# Reading a Binder Interface on a Bacterial Cell-Wall Amidase

The most distinctive feature of this target site is an exposed tryptophan. It stands at the start of a helix, close to a loop rich in proline and glycine. The target is an N-acetylmuramoyl-L-alanine amidase from Paenibacillus, an enzyme of the family that cuts bonds in bacterial cell-wall peptidoglycan. The binder is a 70-residue minibinder built from three helices.

Target sequence: MQLEIVWKGNEHTNSSDRKGEAPAIIVNHISAQSLTSLDAWYTCPDNKISSAHFAVSKNGTIHQYVSIERMAFSQGLEGERIALAPAFVVREKGMNPNRYAVSIEHEGMDGLLTEEQYQACLRLHRYIQRYVMKNWGHWISLDYEHVLGHFQIDAIRKANCPGPNFPWSRLYEDMRQMEEG

Starting binder sequence: NDDDDDDSEEDEELYKMVSKLYAKFLKLLVKKGPSMLKKMDEVYYDIATAENKKERKKVLEYYIKEIEKA

The predicted pose of the binder on its target:
Amino acid sequence: MQLEIVWKGNEHTNSSDRKGEAPAIIVNHISAQSLTSLDAWYTCPDNKISSAHFAVSKNGTIHQYVSIERMAFSQGLEGERIALAPAFVVREKGMNPNRYAVSIEHEGMDGLLTEEQYQACLRLHRYIQRYVMKNWGHWISLDYEHVLGHFQIDAIRKANCPGPNFPWSRLYEDMRQMEEG
Amino acid sequence: NDDDDDDSEEDEELYKMVSKLYAKFLKLLVKKGPSMLKKMDEVYYDIATAENKKERKKVLEYYIKEIEKA
């Protein structure tokens, strides 16, 4: 089944050049608001500070705000804290992770995903992997080192992102099986 | 929502503890397989729901000790 993605970004949506970095990680976030509120926030002229590439709604709808080819303003990690990030890729690269991250917002308040939302999330990870391979010749492994939660980037300020009930074990197992099959 | 620079040494310690825990835990996921995946949900839930930095440190110390036994 082909993945349907609805473009929602506009001229007010924050993005910038990746400055030579290819996407290397996928980072999962909790929206803590409705899909409609995210659309409004990421297209608001007054929003100068944040954005994401994708959002996945509770009914499995996928909205896109920023091209994978560009940097979204999602992780919020700078300076000396980069060297302390739980994620090895972030420590190894030693730079603002926004430059090589692809960010997915999950509509919800506590990280629990509906079945439709979960299936869309899984397919979106594969879509991103294939897009990056096509456009950079680089294969993002869908594993625990490259598919992250915001807490693995900013463990103190974002300790609960993408929400306490996010289905990490299911996601990693399904991605592992998908990579083998 | 408030980061306090007066706590920067404690924050650095917590970052190092979280990094240590997740690095060790993720290696165990590769080594032991699906049974450890269910444990990841439990570990993350406890860290994500800790009320403050002090309680999060206690949770981290507990799980680091548990993982070192494995």

The tryptophan is Trp168, and the loop beside it runs from Cys161 to Pro167. Elsewhere the site offers Leu84 and two arginines, Arg81 and Arg91, on a helix, Tyr144 and Glu145 on one loop, and Asp154 to Arg157 on another. Binder helices 1 and 2 supply most of the contacts.

Each step compares a variant with the template, meaning the best design so far. Every verdict here is a structure-prediction model's opinion of the interface, not a laboratory measurement.

## 1. S19Y + L26M + D41Y

In the template, binder Ser19 on helix 1 hydrogen-bonds to the backbone of target Leu84, and Leu26, further along that helix, rests against Tyr144. Asp41 on helix 2 hydrogen-bonds to Ser169 and to the backbone of Trp168 and Ser169. The three substitutions put a bulky aromatic at 19 and 41 and a more flexible nonpolar chain at 26.

The trio is predicted to impair binding severely, so the template stays as it is. The model no longer places the binder with confidence, which leaves no new contacts to read. Two large tyrosines replacing small or charged side chains may be hard to fit, but the trial cannot say which substitution matters.

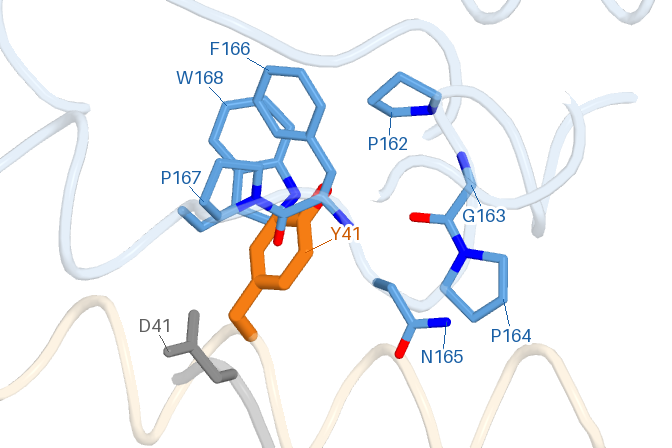
The D41Y substitution overlaid on the template's pose, with the old side chain in gray, the new one in orange and target residues Pro162 to Trp168 in blue. The close-ups each come from a single predicted structure, whose polar contacts are dashed; some don't hold up in repeat predictions, and the text doesn't count them.

## 2. E12P + Y15N + D41V

Two of these positions lie on helix 1. Binder Glu12 sits against target Leu84, while Tyr15 touches Arg81, Leu84, Asp154, Ala155 and Ile156 and hydrogen-bonds to Asp154. On helix 2, Asp41 has the polar contacts described above. Here proline enters at 12, a small amide at 15 and a nonpolar side chain at 41.

The modelled interface deteriorates greatly, and the template is kept. Again there is no dependable placement to inspect. Proline commonly disrupts helices, and asparagine is much smaller than tyrosine, so either could contribute; the combination does not separate them.

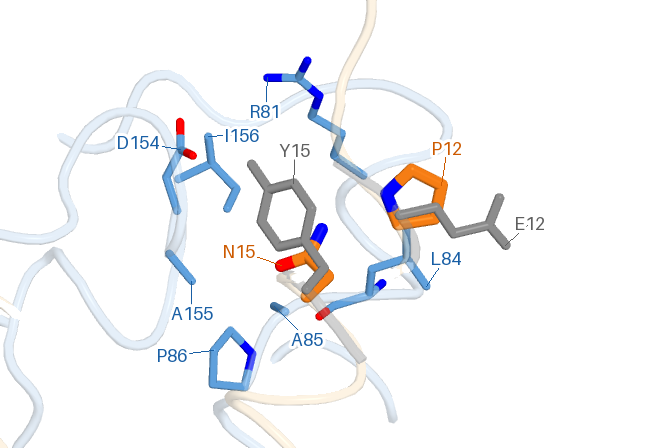
The Y15N and E12P substitutions overlaid on the template's pose, near target residues Arg81, Leu84 and Asp154 to Ile156.

## 3. S19T + K38I + R56E

Binder Ser19 still hydrogen-bonds to the backbone of Leu84. Lys38 on helix 2 only grazes target Ser169, and Arg56 on helix 3 lies against Ala159. The substitutions add a methyl group at 19, replace a charge with a nonpolar chain at 38, and reverse the charge at 56.

Predicted binding is greatly reduced, and nothing is carried forward. The model loses its confident placement, and the template's contacts do not explain why: two of the changes are at lightly engaged positions, and S19T is chemically mild.

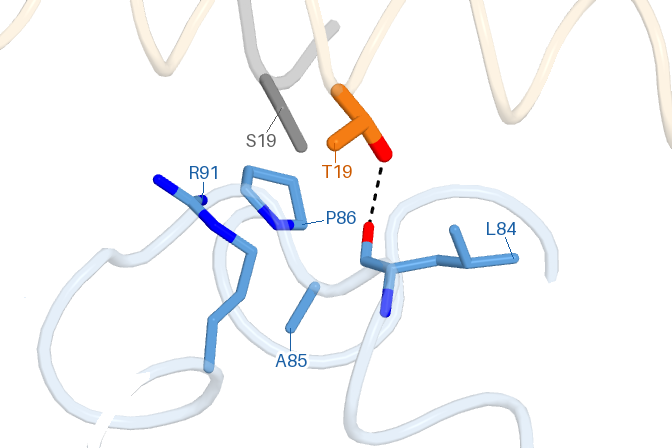
The S19T substitution near target residues Leu84, Ala85, Pro86 and Arg91.

## 4. I47Y

Binder Ile47, on helix 2, makes no steady contact with the target in the template. This single substitution gives it an aromatic ring and a hydroxyl group.

It is predicted to improve binding by a large margin, and I47Y becomes part of the template. Tyr47 hydrogen-bonds to the backbone of target Ala155 and rests against Ala159. Nearby, binder Tyr44 gains a hydrogen bond to the backbone of Ala159, though the salt bridge between binder Asp11 and target Arg81 disappears. The likely reason is that tyrosine brings both nonpolar surface and polar bonding to a spot that was idle. Because the substitution is alone, the predicted gain belongs to it.

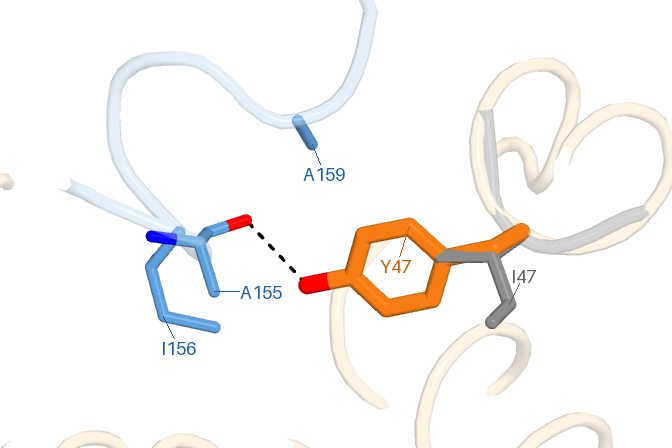
The I47Y substitution near target residues Ala155, Ile156 and Ala159.

## 5. E12I + S19I + L26S

All three positions are on helix 1. In the new template, binder Glu12 has no steady contact, Ser19 lies only lightly against Leu84, Ala85, Pro86 and Arg91, and Leu26 rests on Tyr144 and Glu145. The substitutions make 12 and 19 nonpolar and 26 small and polar.

The modelled interface improves, and all three are carried forward. Ile19 now sits firmly against Leu84 and Arg91, Ser26 hydrogen-bonds to Glu145 while still touching Tyr144, and Ile12 merely brushes Leu84. A nonpolar partner for Leu84 and a polar one for Glu145 both make chemical sense, but the credit is shared.

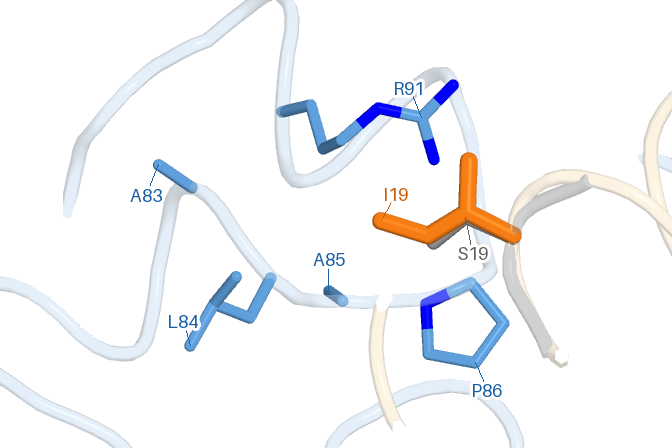
The S19I substitution near target residues Ala83, Leu84, Ala85, Pro86 and Arg91.

## 6. D6E + Y45F

Binder Asp6, in the loop before helix 1, forms a salt bridge with target Arg157. Tyr45 on helix 2 lies against Pro164 and Asn165. One substitution lengthens an acid; the other removes a hydroxyl.

Predicted binding is essentially unchanged, so the template stands. Glu6 loses its steady contact with Arg157, whereas Phe45 touches the same two residues as before. The aromatic ring, rather than the hydroxyl, probably does most of the work at 45.

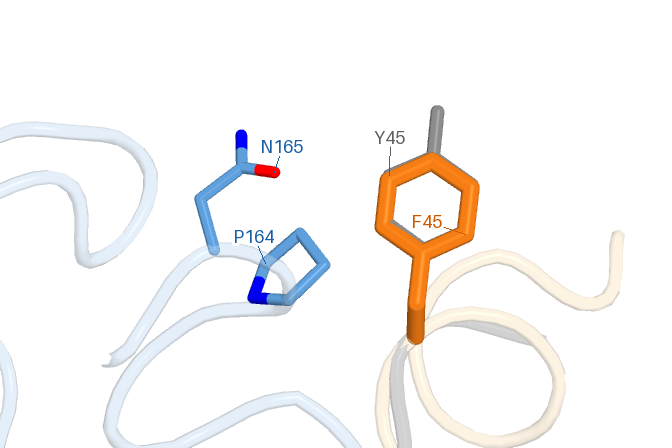
The Y45F substitution near target residues Pro164 and Asn165.

## 7. Y15F + K38R + A48T

Binder Tyr15 touches Leu84, Asp154, Ala155 and Ile156 and hydrogen-bonds to Asp154. Lys38 grazes Ser169, and Ala48 on helix 2 meets Pro164. The substitutions remove a hydroxyl at 15, keep the positive charge at 38, and add a small polar group at 48.

The combination is predicted to impair binding severely, and the template is retained. Phe15 keeps most nonpolar contacts and adds Arg81, but loses Asp154 altogether. Positions 38 and 48 keep their contacts, while binder Asp41 and Tyr44 lose hydrogen bonds to the target backbone. A missing polar partner for Asp154 is a plausible cause, though not an isolated one.

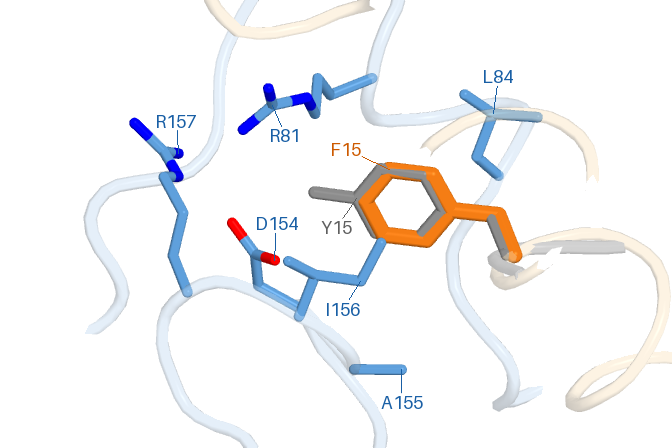
The Y15F substitution near target residues Arg81, Leu84 and Asp154 to Arg157.

## 8. Y44N + R56L

Binder Tyr44, on helix 2, touches Phe151, Pro162, Gly163, Pro164 and Trp168, and hydrogen-bonds to the backbone of Ala159 and Cys161. Arg56 makes only light contact with Ala159 and Asn160. The substitutions trade an aromatic for a small amide and a charged chain for a nonpolar one.

Predicted binding is reduced, and neither substitution is kept. Asn44 retains only Trp168, and Leu56 just grazes Ile156. Asparagine has no ring to cover the proline-rich loop, which probably accounts for much of the loss, although R56L is a companion.

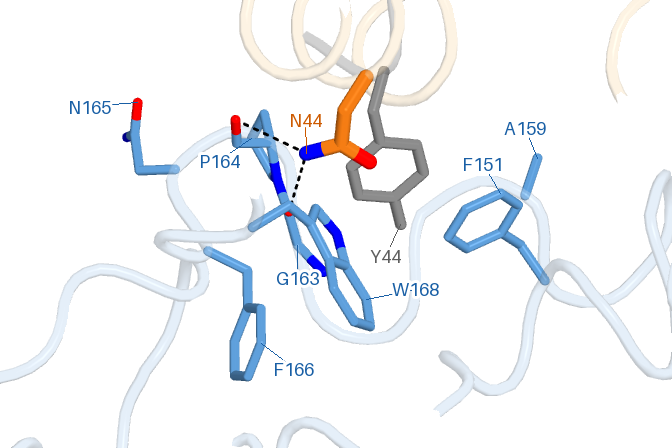
The Y44N substitution near target residues Phe151, Ala159, Gly163 to Phe166 and Trp168.

## 9. Y22F + A48V + R56H

On helix 1, binder Tyr22 touches Pro86, Ala87, Tyr144 and Gln152 and hydrogen-bonds to the backbone of Tyr144. Ala48 meets Pro164, and Arg56 has its light contacts. The substitutions remove a hydroxyl, enlarge a small nonpolar residue and swap arginine for histidine.

The modelled interface deteriorates, and the template does not change. Phe22 gains Phe151 but loses Ala87 and the hydrogen bond. Val48 adds Asn160 to its contacts, while His56 has none that are steady. The lost hydroxyl at 22 may matter, but three substitutions share the result.

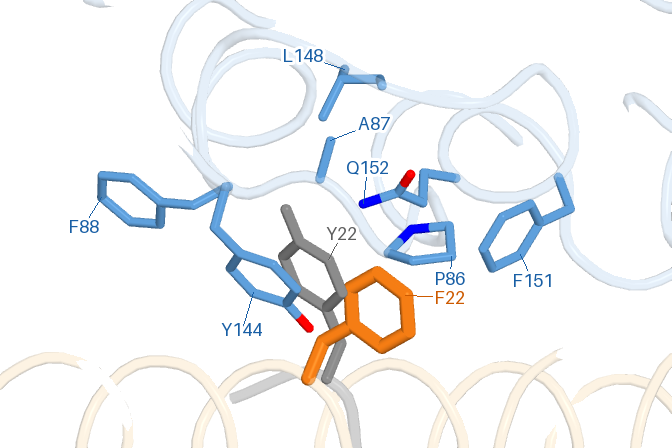
The Y22F substitution near target residues Pro86 to Phe88, Tyr144, Leu148, Phe151 and Gln152.

## 10. T49V

Binder Thr49, on helix 2, lies against target Pro164. Valine is similar in size but lacks the hydroxyl.

Predicted binding is about the same, so threonine remains in the template. Val49 still meets Pro164, though neighboring Tyr45 loses Asn165. Proline offers a nonpolar surface, so the hydroxyl at 49 is probably not needed.

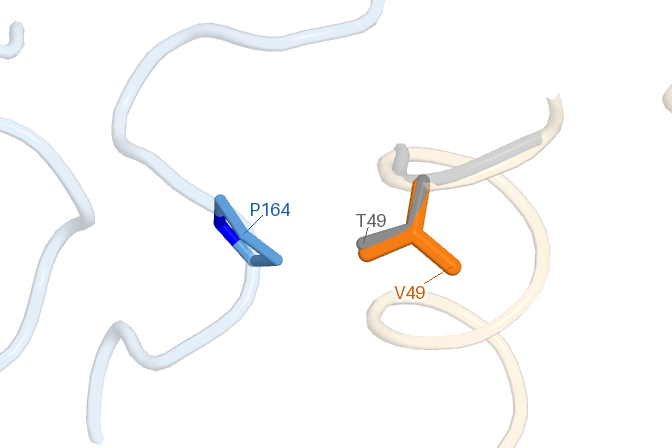
The T49V substitution near target residue Pro164.

## 11. D7L + L37E + D41A

Binder Asp7, in the leading loop, forms a salt bridge with Arg81. On helix 2, Leu37 touches Ser169, Tyr172 and Glu173, and Asp41 hydrogen-bonds around Trp168 and Ser169. The substitutions replace two acids with nonpolar residues and one nonpolar residue with an acid.

The model sees no real difference, and the template holds. Leu7 reaches Glu80, Arg81 and Leu84, and Glu37 forms a salt bridge with Arg176. Ala41 scarcely meets Trp168, and binder Tyr22 loses its hydrogen bond to the backbone of Tyr144. Gains and losses may offset each other.

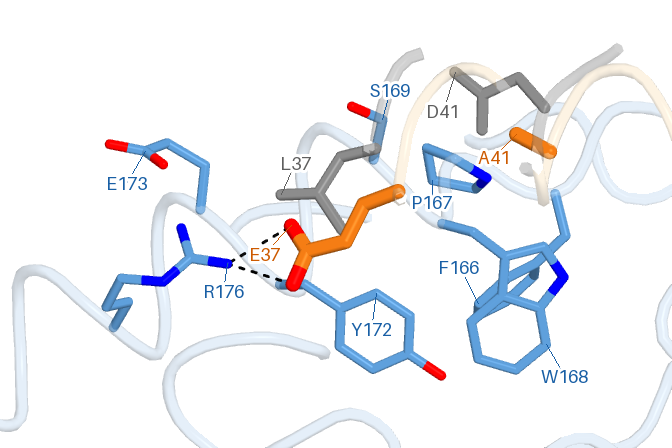
The L37E and D41A substitutions near target residues Phe166 to Ser169, Tyr172, Glu173 and Arg176.

## 12. D6E + D41E

Binder Asp6 pairs with Arg157, and Asp41 bonds to Ser169 and to the backbone of Trp168 and Ser169. Both substitutions keep the negative charge and lengthen the side chain.

Predicted binding is again unchanged to any meaningful degree, and the template stays. Glu6 drops its salt bridge. Glu41 keeps the backbone hydrogen bonds but not the one to the Ser169 side chain. Retaining the acid probably preserves much of position 41's role.

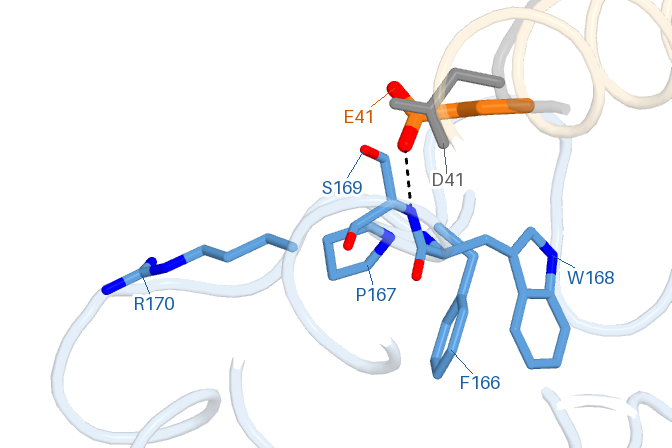
The D41E substitution near target residues Phe166 to Arg170.

## 13. D7M + A23D

Binder Asp7 has its salt bridge with Arg81, while Ala23, on helix 1, has no steady contact. The substitutions put a long nonpolar chain in the loop and an acid on the helix.

The pair is predicted to improve binding, and both join the template. Met7 stays against Arg81 and adds Leu84; Asp23 forms a salt bridge with Arg91. Nonpolar contact with Leu84 and opposite charge beside Arg91 are both reasonable explanations, but their shares are unknown.

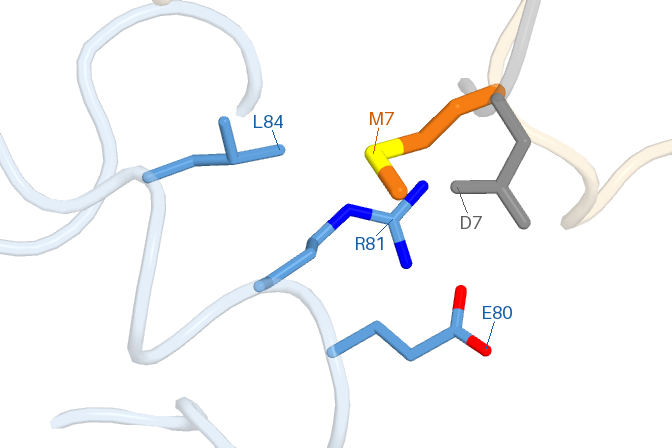
The D7M substitution near target residues Glu80, Arg81 and Leu84.

## 14. F25L + V30R

Both positions are on helix 1. Binder Phe25 rests against Tyr144, and Val30 has no steady contact. The substitutions remove an aromatic ring and introduce a positive charge.

Predicted binding is roughly unchanged, so neither is adopted. Leu25 loses Tyr144, Arg30 gains a salt bridge with Glu145, and binder Tyr22 exchanges several contacts, including its hydrogen bond, for Phe151. The new charge pairing may compensate for the losses, but this pair alone cannot show it.

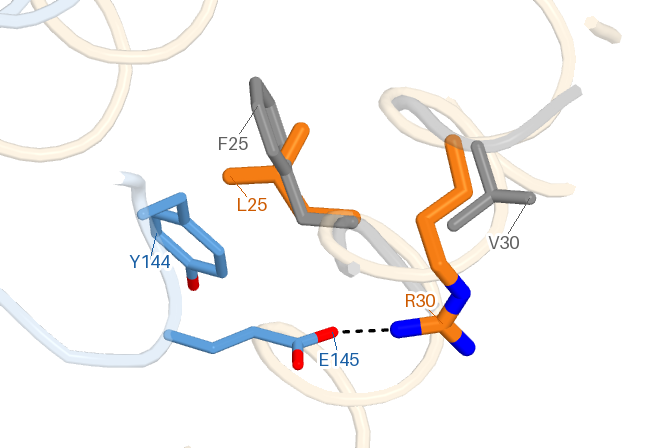
The V30R and F25L substitutions near target residues Tyr144 and Glu145.

## 15. Y15Q + Y45D + A48R

Binder Tyr15 now hydrogen-bonds to both Arg81 and Asp154 and touches Leu84, Ala155 and Ile156. Tyr45 and Ala48 both lie against Pro164. The substitutions replace two aromatics with polar or charged residues and a small residue with a long charged one.

The modelled interface deteriorates greatly, and the template is unchanged. Gln15 keeps only Leu84 and Ile156, Asp45 loses Pro164, and Arg48 retains it. Losing aromatic surface at 15 and 45 is a likely contributor, with no way to divide the blame.

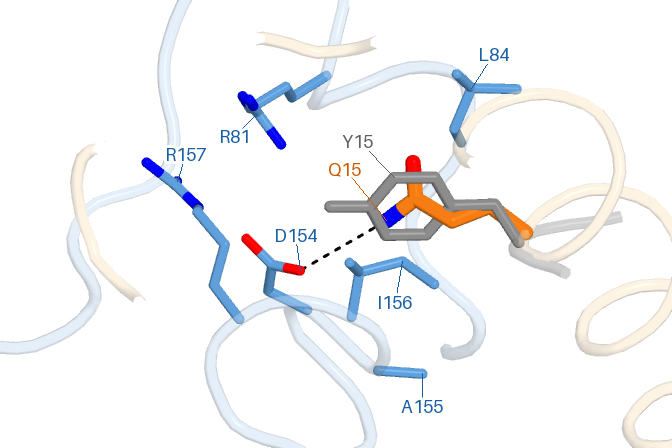
The Y15Q substitution near target residues Arg81, Leu84 and Asp154 to Arg157.

## 16. V30R

This step tests one substitution from step 14 alone. Binder Val30 has no steady contact, and arginine again brings a positive charge toward Glu145.

Predicted binding is unchanged within the model's resolution, and valine stays. Arg30 does form the salt bridge with Glu145. The contact appears to add little overall, perhaps because it is offset by the cost of burying or ordering a charged chain.

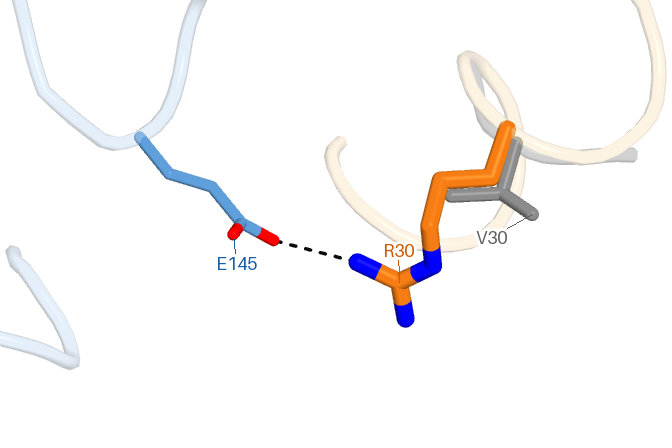
The V30R substitution near target residue Glu145.

## 17. L14F + Y22F + A48G

On helix 1, binder Leu14 touches Ile156, and Tyr22 has its contacts around Pro86 and Tyr144, including the backbone hydrogen bond. On helix 2, Ala48 meets Pro164. The substitutions enlarge a nonpolar residue, remove a hydroxyl and strip away a methyl group.

Predicted binding is reduced, and the template is kept. Phe14 still touches Ile156. Phe22 loses Tyr144 and Ala87, and Gly48 makes only slight contact. Losing the polar link at 22 fits the result, as does glycine's tendency to loosen helices, but neither is isolated.

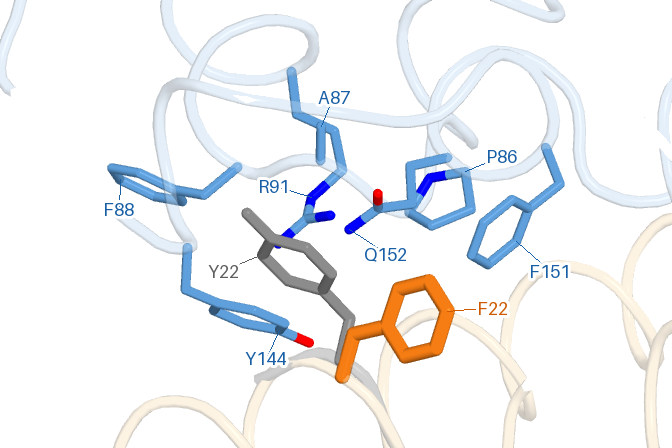
The Y22F substitution near target residues Pro86 to Phe88, Arg91, Tyr144, Phe151 and Gln152.

## The final design

The overall best is the template set at step 13. It carries D7M, E12I, S19I, A23D, L26S and I47Y, and is predicted to bind far better than the start.

Final binder sequence: NDDDDDMSEEDIELYKMVIKLYDKFSKLLVKKGPSMLKKMDEVYYDYATAENKKERKKVLEYYIKEIEKA

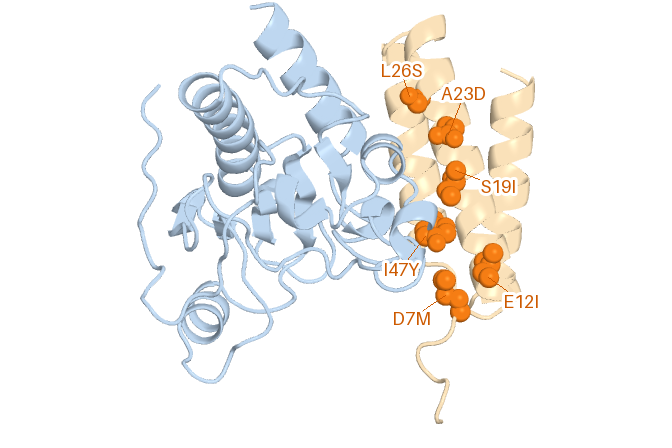
The whole final complex, with the target in pale blue, the binder in pale orange and the side chains that differ from the start shown as orange spheres.

## What this target wants from a binder

The predictions favor tyrosines at the center of the interface. Tyr47 has the clearest support, since I47Y was tested alone: it engages Ala155 and Ala159 where isoleucine did nothing steady. Tyr15, beside Arg81 and Asp154, and Tyr44, over the proline-rich loop and Trp168, also look worth keeping. Every replacement tried at either position scored worse, though always with companions. Tyr22 follows the same pattern, with phenylalanine falling short twice in mixed sets.

Around Leu84, the predictions favor nonpolar chains such as Ile19 and Met7. Near Arg91 an acid such as Asp23 fits, and near Glu145 a small polar residue such as Ser26 does. These came in groups, so their separate values remain uncertain. Against Pro164, position 45 accepts tyrosine or phenylalanine, and position 49 accepts threonine or valine. Ala48 is best left alone, since all four sets that changed it did worse.

Position 41 tolerates alanine or glutamate in mixed sets, but the sets with tyrosine or valine there failed. The advice is to avoid proline within helix 1, to avoid trading the central aromatics for small or polar residues, and not to assume that every added salt bridge helps: Arg30 gained one with no predicted benefit.